The site on this SCP2 domain-containing protein, from an unclassified Mycolicibacterium, posed a mixed chemical problem. Its helices and loops set nonpolar alanine, leucine and methionine beside amides and positively charged side chains, so a binder had to cover greasy surface without stranding polar groups. All structures and outcomes here came from computation, not from experiment.

Target sequence: MPAFTEPGELRRYVGAVFEHALADDDLGPKLSGLGIVLRMVTTDPDDQLTVDLTNKVVGTEDTTPNTTMHLSSETANGFWQGKVNIQAAMARRKVKVDGKLAPLMGLLPAARQLFPVYVDVLRGEGRTDLIVD

Starting design, an 82-residue helical minibinder: SFKKFKKAINKRFNKVLKVIKKLKKIPEFIKKAVIEEGSKINKELVKLFEQGEIEDDEVEEVAENFSEIWDKILEELEEAAQ

Predicted complex (target, then binder):
Amino acid sequence: MPAFTEPGELRRYVGAVFEHALADDDLGPKLSGLGIVLRMVTTDPDDQLTVDLTNKVVGTEDTTPNTTMHLSSETANGFWQGKVNIQAAMARRKVKVDGKLAPLMGLLPAARQLFPVYVDVLRGEGRTDLIVD
Amino acid sequence: SFKKFKKAINKRFNKVLKVIKKLKKIPEFIKKAVIEEGSKINKELVKLFEQGEIEDDEVEEVAENFSEIWDKILEELEEAAQ
Repeated sequence: MPAFTEPGELRRYVGAVFEHALADDDLGPKLSGLGIVLRMVTTDPDDQLTVDLTNKVVGTEDTTPNTTMHLSSETANGFWQGKVNIQAAMARRKVKVDGKLAPLMGLLPAARQLFPVYVDVLRGEGRTDLIVD
Repeated sequence: SFKKFKKAINKRFNKVLKVIKKLKKIPEFIKKAVIEEGSKINKELVKLFEQGEIEDDEVEEVAENFSEIWDKILEELEEAAQ
């Protein structure tokens, strides 16, 4: 079943998480040091979000990504709550990545610290129906 | 067999560890992340298999996909270290 019901939710929830992380004194420098411009391309519904980690810009769709990630909104929602191991999802073809895999692995420890932030964003947006137990 | 699957995954990851520890030009944060995230995957794939999320007839494909992912990571690390 699709987690997101309309375009815009990817930016609203996941984008907010990246804005929080890039503003953080500990996580921001770690993320900006990875050297990636990440585009997330989701399905069900079709949507995308580009984050320039180097320049700390969220939602910069005019910037050419060097790393692109393809996944369903259900998989994205599960990942940001710690219910999906991204490497296992890639091995099972639920997630496809084109671009820089090694720096992307550097994103994962930071993402773990952000799982509670994502859940808080869902609560603040009135989408507690998306919270996975 | 599942034992063969686990052994192949561990062998691939150990090869990456050998190479990454010798690379001087890779930022330490990335090295640590690759090591930490790679060390977790074997447990996760074992769990998925035991839970029925990876079926017996999928085991070879999943192992092959995993190997391709880590071969690409190794290639990226070696290129970055030049």

Mutations were always in the binder. Residues numbered above 82 belong to the target, and the rest to the binder unless marked otherwise.

## Candidate 1

G38→Q/W70→F changed a helix 2 glycine that grazed Q87 and a helix 3 tryptophan that packed against and hydrogen-bonded to it. Computed against the starting design, the pair was flat for binding and was not kept. Q38 found no steady partner and F70 only brushed Q87. New contacts, including an E36 salt bridge to R112, may have compensated.

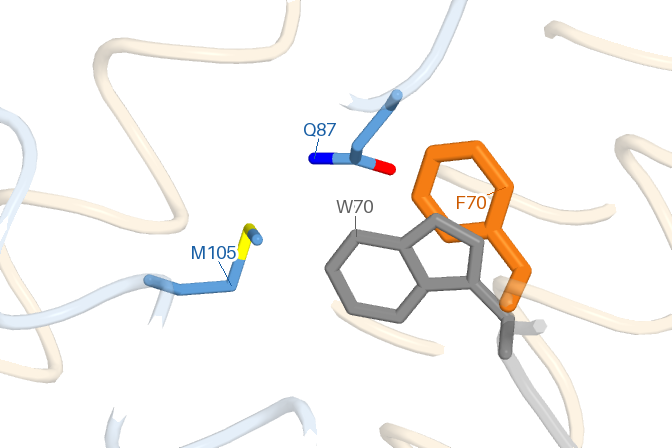
W70→F near target Q87 and M105, with the old side chain gray, the new one orange and target residues blue. These views use one predicted model apiece and draw its polar contacts as dashes; only those that persist from model to model count as bonds in the text.

## Candidate 2

E76→Y/L77→I altered helix 3, where E76 lay against K100 and L101 and hydrogen-bonded to the backbone of L101 and A102, and L77 touched A102. With these mutations, predicted binding weakened. Y76 rested on A102 and P103 without those hydrogen bonds, and I77 lost contact. Either loss could explain the decline.

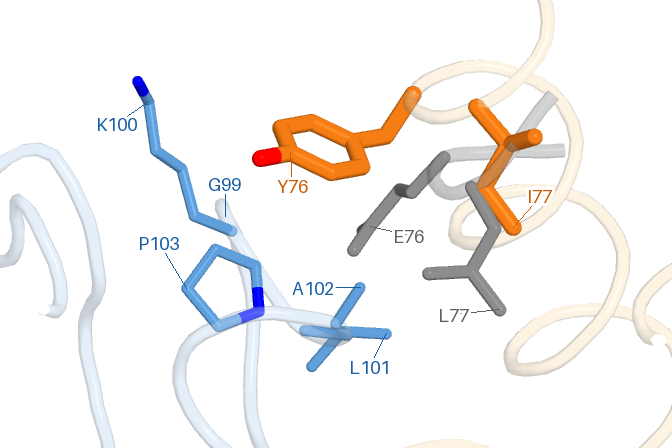
E76→Y/L77→I beside target residues G99 to P103.

## Candidate 3

I9→L/I41→F changed a helix 1 residue with no steady target contact and a helix 2 residue resting on Q87 and A88. The binder ended up binding better in the prediction, and this became the best design so far. L9 stayed off the target, while F41 and L45 both reached A91. The broad ring probably covered this alanine-rich patch more fully, though its effect was not isolated.

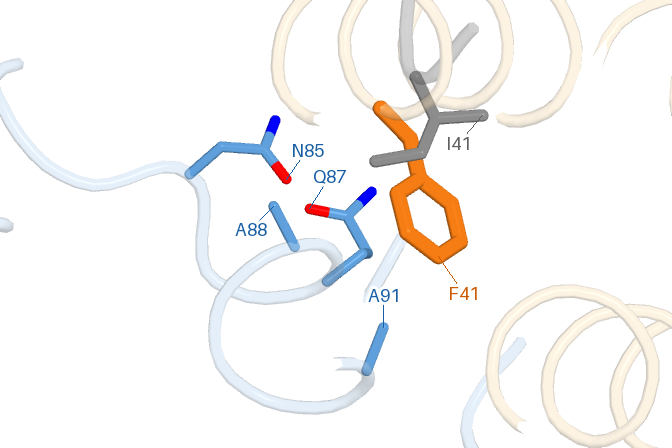
I41→F with target N85, Q87, A88 and A91.

## Candidate 4

K40→E/F41→I/K47→V replaced, along helix 2, a lysine against the like-charged R112, the ring on Q87, A88 and A91, and a noncontacting lysine. Computed against the best design so far, the set was negative for binding. E40 formed no salt bridge and merely grazed N85, I41 held only Q87, and V47 touched nothing steadily. Reduced cover of the alanines may have contributed.

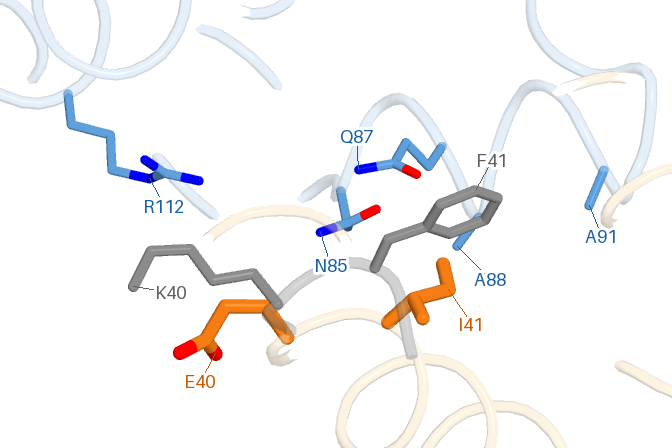
K40→E/F41→I with target N85, Q87, A88, A91 and R112.

## Candidate 5

I30→L/K43→A/L48→E changed three helix 2 residues: I30 skimmed the target's L34, K43 had no steady partner, and L48 leaned on R92. With them, predicted binding improved, giving a new best design so far. E48 formed a salt bridge with R92, plausibly suiting the arginine better than leucine had. L30 brushed A102 and G106, A43 stayed clear, and F29 packed against the target's L34.

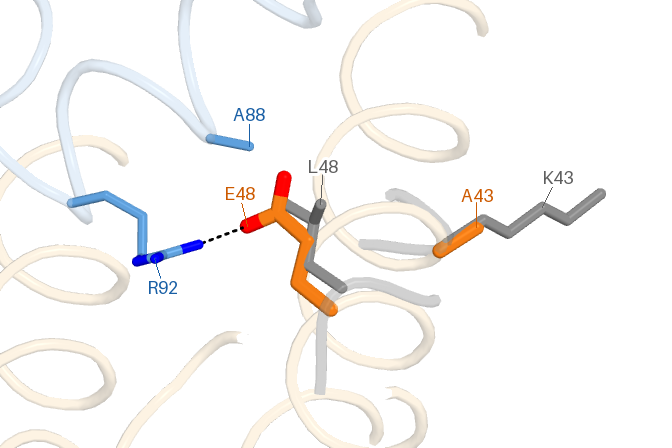
K43→A/L48→E with target A88 and R92.

## Candidate 6

V34→A/E37→K/F41→I altered the middle of helix 2. V34 sat on M105, F41 covered its patch, and E37 lay along M105, L108 and P109 while pairing with R112. The binder ended up with far worse predicted binding. It could not be placed reliably, so its contacts were unknown. Repulsion between K37 and R112, together with reduced packing, was one possible cause.

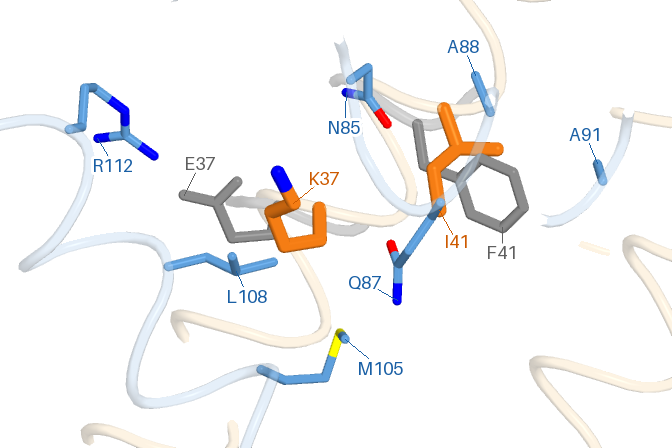
E37→K/F41→I with target Q87, A88, A91, M105, L108 and R112.

## Candidate 7

V34→A/G38→S/I54→Q changed the valine on M105, a glycine grazing M105, and a loop isoleucine against R92. The computed result was strongly negative for binding. A34 and S38 only skimmed M105, Q54 left R92, and F41 slipped off A88. Lost nonpolar packing in several places probably added up.

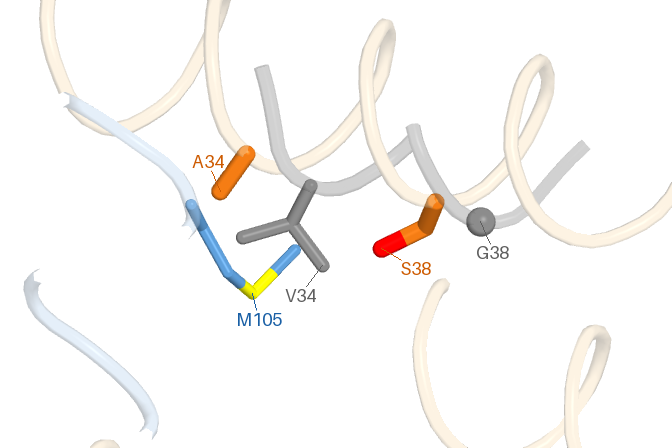
V34→A/G38→S beside target M105.

## Candidate 8

L30→I/F66→W changed light contacts: L30 with A102 and G106, and F66, in helix 3, with A91. With this pair, modelled binding weakened. I30 grazed the target's L34 and G106, the larger W66 still only brushed A91, and E37 came off M105. These small shifts offered no clear explanation.

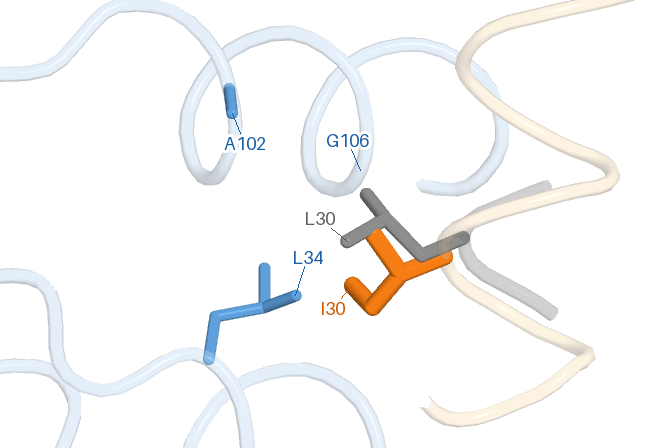
L30→I with target L34, A102 and G106.

## Candidate 9

F29→Q/F41→L/E44→Y replaced helix 2 residues lying on the target's L34, on the Q87–A91 patch, and on N85 and A88, respectively. The binder was predicted to end up binding far worse. Y44 gained a hydrogen bond to the N85 backbone, but Q29 only grazed the target's K30, L41 lost steady contact, and L45 left both alanines. The lost packing likely outweighed the new bond.

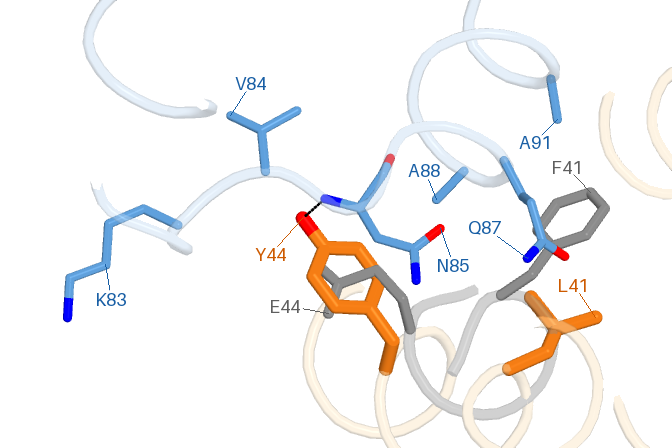
F41→L/E44→Y with target N85, Q87, A88 and A91.

## Candidate 10

F41→M/I54→P/V62→M changed the ring over Q87, A88 and A91, the loop contact with R92, and a helix 3 valine skimming A91 and R92. In the computed comparison, this was negative for binding. M62 packed against A91 and R92, but M41 shifted to N85, I86, Q87 and L108, and P54 lost R92. The new contacts apparently did not repay those surrendered.

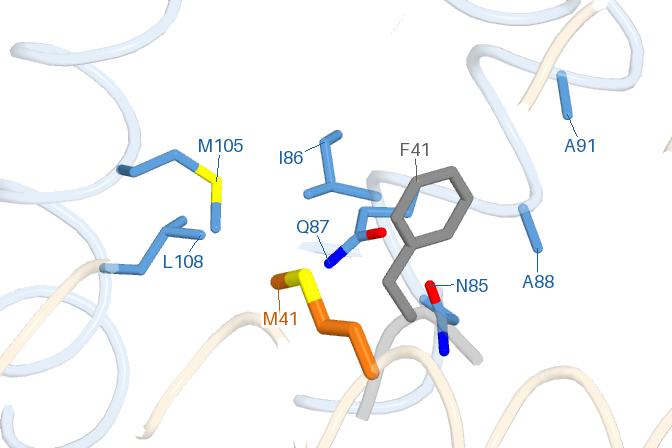
F41→M with target N85, I86, Q87, A88, A91 and L108.

## Candidate 11

F41→I/K72→R changed the same ring and a helix 3 lysine that lay on L101 and hydrogen-bonded to the G99 backbone. With both, predicted binding weakened sharply. R72 kept those contacts and added a bond to the V97 backbone, while I41 fell short of A91 and E37 left P109. The contacts did not account for so large a drop.

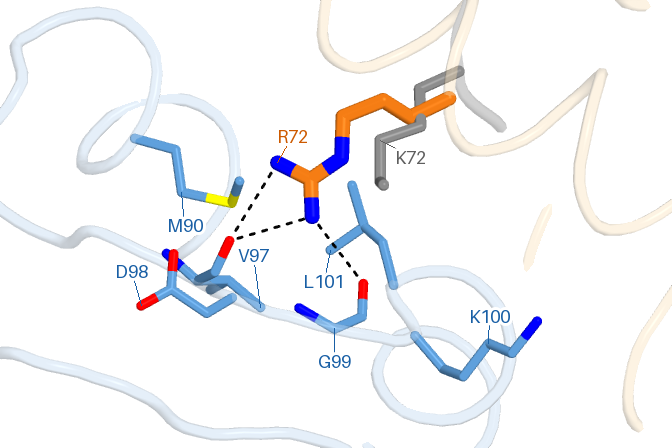
K72→R with target V97, G99 and L101.

## Candidate 12

K40→R/A63→L changed the lysine against R112 and a helix 3 alanine with no steady target contact. The binder ended up with better predicted binding and became the best design so far. R40 still packed against R112 despite their like charges, and L63 stayed off the target. Arginines can stack and leucine might steady the helical bundle, but the unchanged contacts established neither explanation.

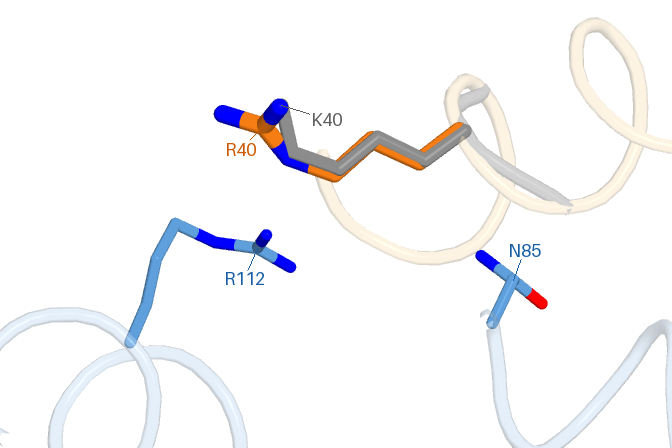
K40→R with target N85 and R112.

## Candidate 13

V34→K/F41→V replaced the valine on M105 and the ring over Q87, A88 and A91. Computed against the best design so far, the pair was flat for binding and was set aside. K34 barely reached M105 and V41 kept only Q87. A new E37 hydrogen bond to Q87, with packing from E48 on R92 and V62 on A91, may have offset this, suggesting that the ring was not indispensable.

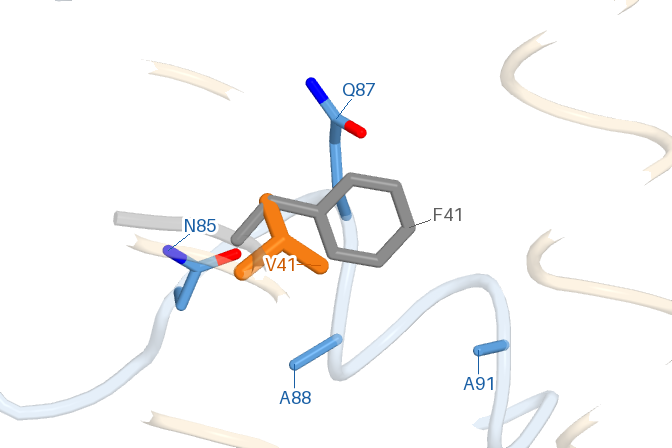
F41→V with target N85, Q87, A88 and A91.

## Candidate 14

I54→Y/V62→W/K72→E changed the isoleucine on R92, the valine grazing A91 and R92, and the lysine bonded to G99. With these, predicted binding fell steeply. W62 packed against R92, Y54 hardly touched it, and F41 lost A91. E72 kept L101 but could not donate a hydrogen bond to the G99 backbone. That loss and crowding near R92 were both plausible causes.

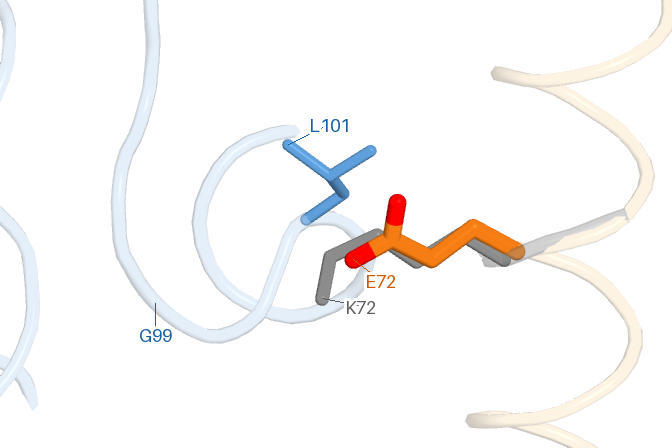
K72→E with target G99 and L101.

## Candidate 15

V34→Y/E44→D/N65→S changed residues resting on M105, on N85 and A88, and on A91, whose backbone N65 also hydrogen-bonded from helix 3. The binder ended up binding far worse in the model. Y34 kept M105 and bonded to the A102 backbone, and D44 bonded to N85. However, D44 lost A88 and S65 lost the A91 hydrogen bond, suggesting that the shorter side chains lacked reach.

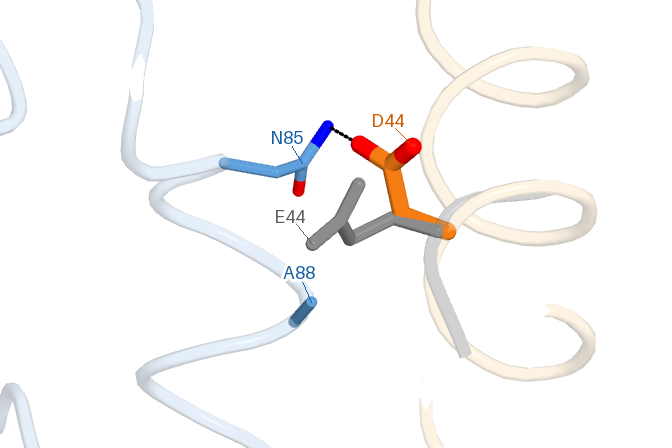
E44→D with target N85 and A88.

## Candidate 16

R12→T/I73→V changed a noncontacting helix 1 arginine and a helix 3 isoleucine on L101 and M105. The computed outcome was flat for binding, and neither mutation was kept. T12 stayed clear and V73 held both partners, so a slightly smaller branched side chain seemed sufficient.

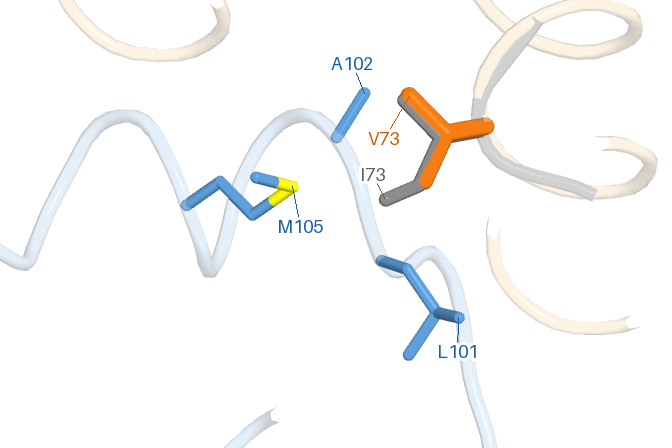
I73→V with target L101, A102 and M105.

## Candidate 17

R40→H/E53→Y replaced the arginine against R112 and a loop glutamate holding R92 through a salt bridge and a backbone hydrogen bond. With this pair, predicted binding weakened. H40 packed against R112 and hydrogen-bonded to it, while Y53 kept only the backbone bond. Losing the salt bridge may have cost more than relieving like charges gained.

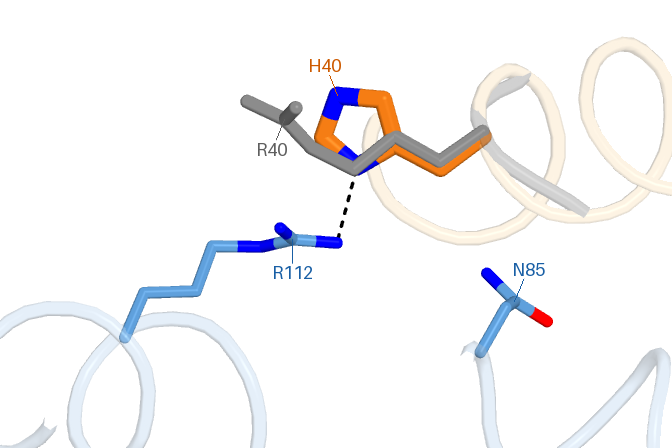
R40→H with target N85 and R112.

## Candidate 18

R40→Y/E76→L replaced the same arginine and the glutamate that touched K100 and bonded to the L101 and A102 backbone. The binder was predicted to end up binding worse. Y40 stayed on R112 and L76 packed along K100, L101 and A102, but the backbone bonds from both E76 and K72 vanished. As with Y76, packing seemed a poor substitute for them.

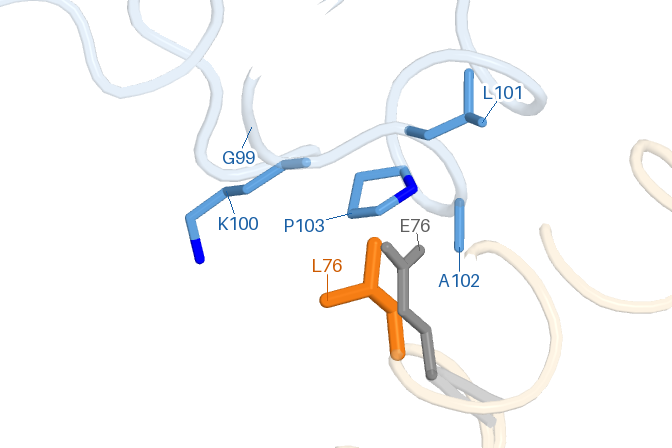
E76→L beside target residues G99 to P103.

## What the predictions favored

The best design overall was candidate 12, carrying I9→L/I30→L/K40→R/I41→F/K43→A/L48→E/A63→L. It had a confidently modelled interface and far better predicted binding than the start.

Final sequence: SFKKFKKALNKRFNKVLKVIKKLKKIPEFLKKAVIEEGSRFNAELVKEFEQGEIEDDEVEEVLENFSEIWDKILEELEEAAQ

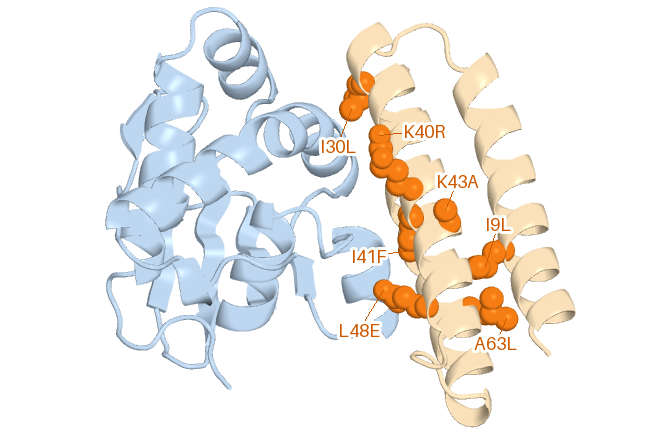
The final complex, with the target pale blue, the binder pale orange and side chains that differ from the start as orange spheres.

Mutations always came in groups, so preferences at single positions remained inferences. The predictions favored nonpolar cover from helices 2 and 3: F41 and L45 over A88 and A91, F29 on the target's L34, and isoleucine or valine at 73 on L101 and M105. V34 also packed on M105, although V34→K/F41→V was tolerated.

Around this core, they favored glutamates at 37 for R112 and at 48 and 53 for R92, with I54 packed against R92. R40 beside R112 was an exception to charge matching. N65, K72 and E76 supplied hydrogen bonds to the target backbone, and E44 spanned N85 and A88.

The changes to avoid, on these predictions, were trading those backbone bonds for packing, shortening 44 and 65 together, reversing the charge at 37, and replacing I54. Replacing F41 never accompanied a predicted gain, and usually accompanied a loss.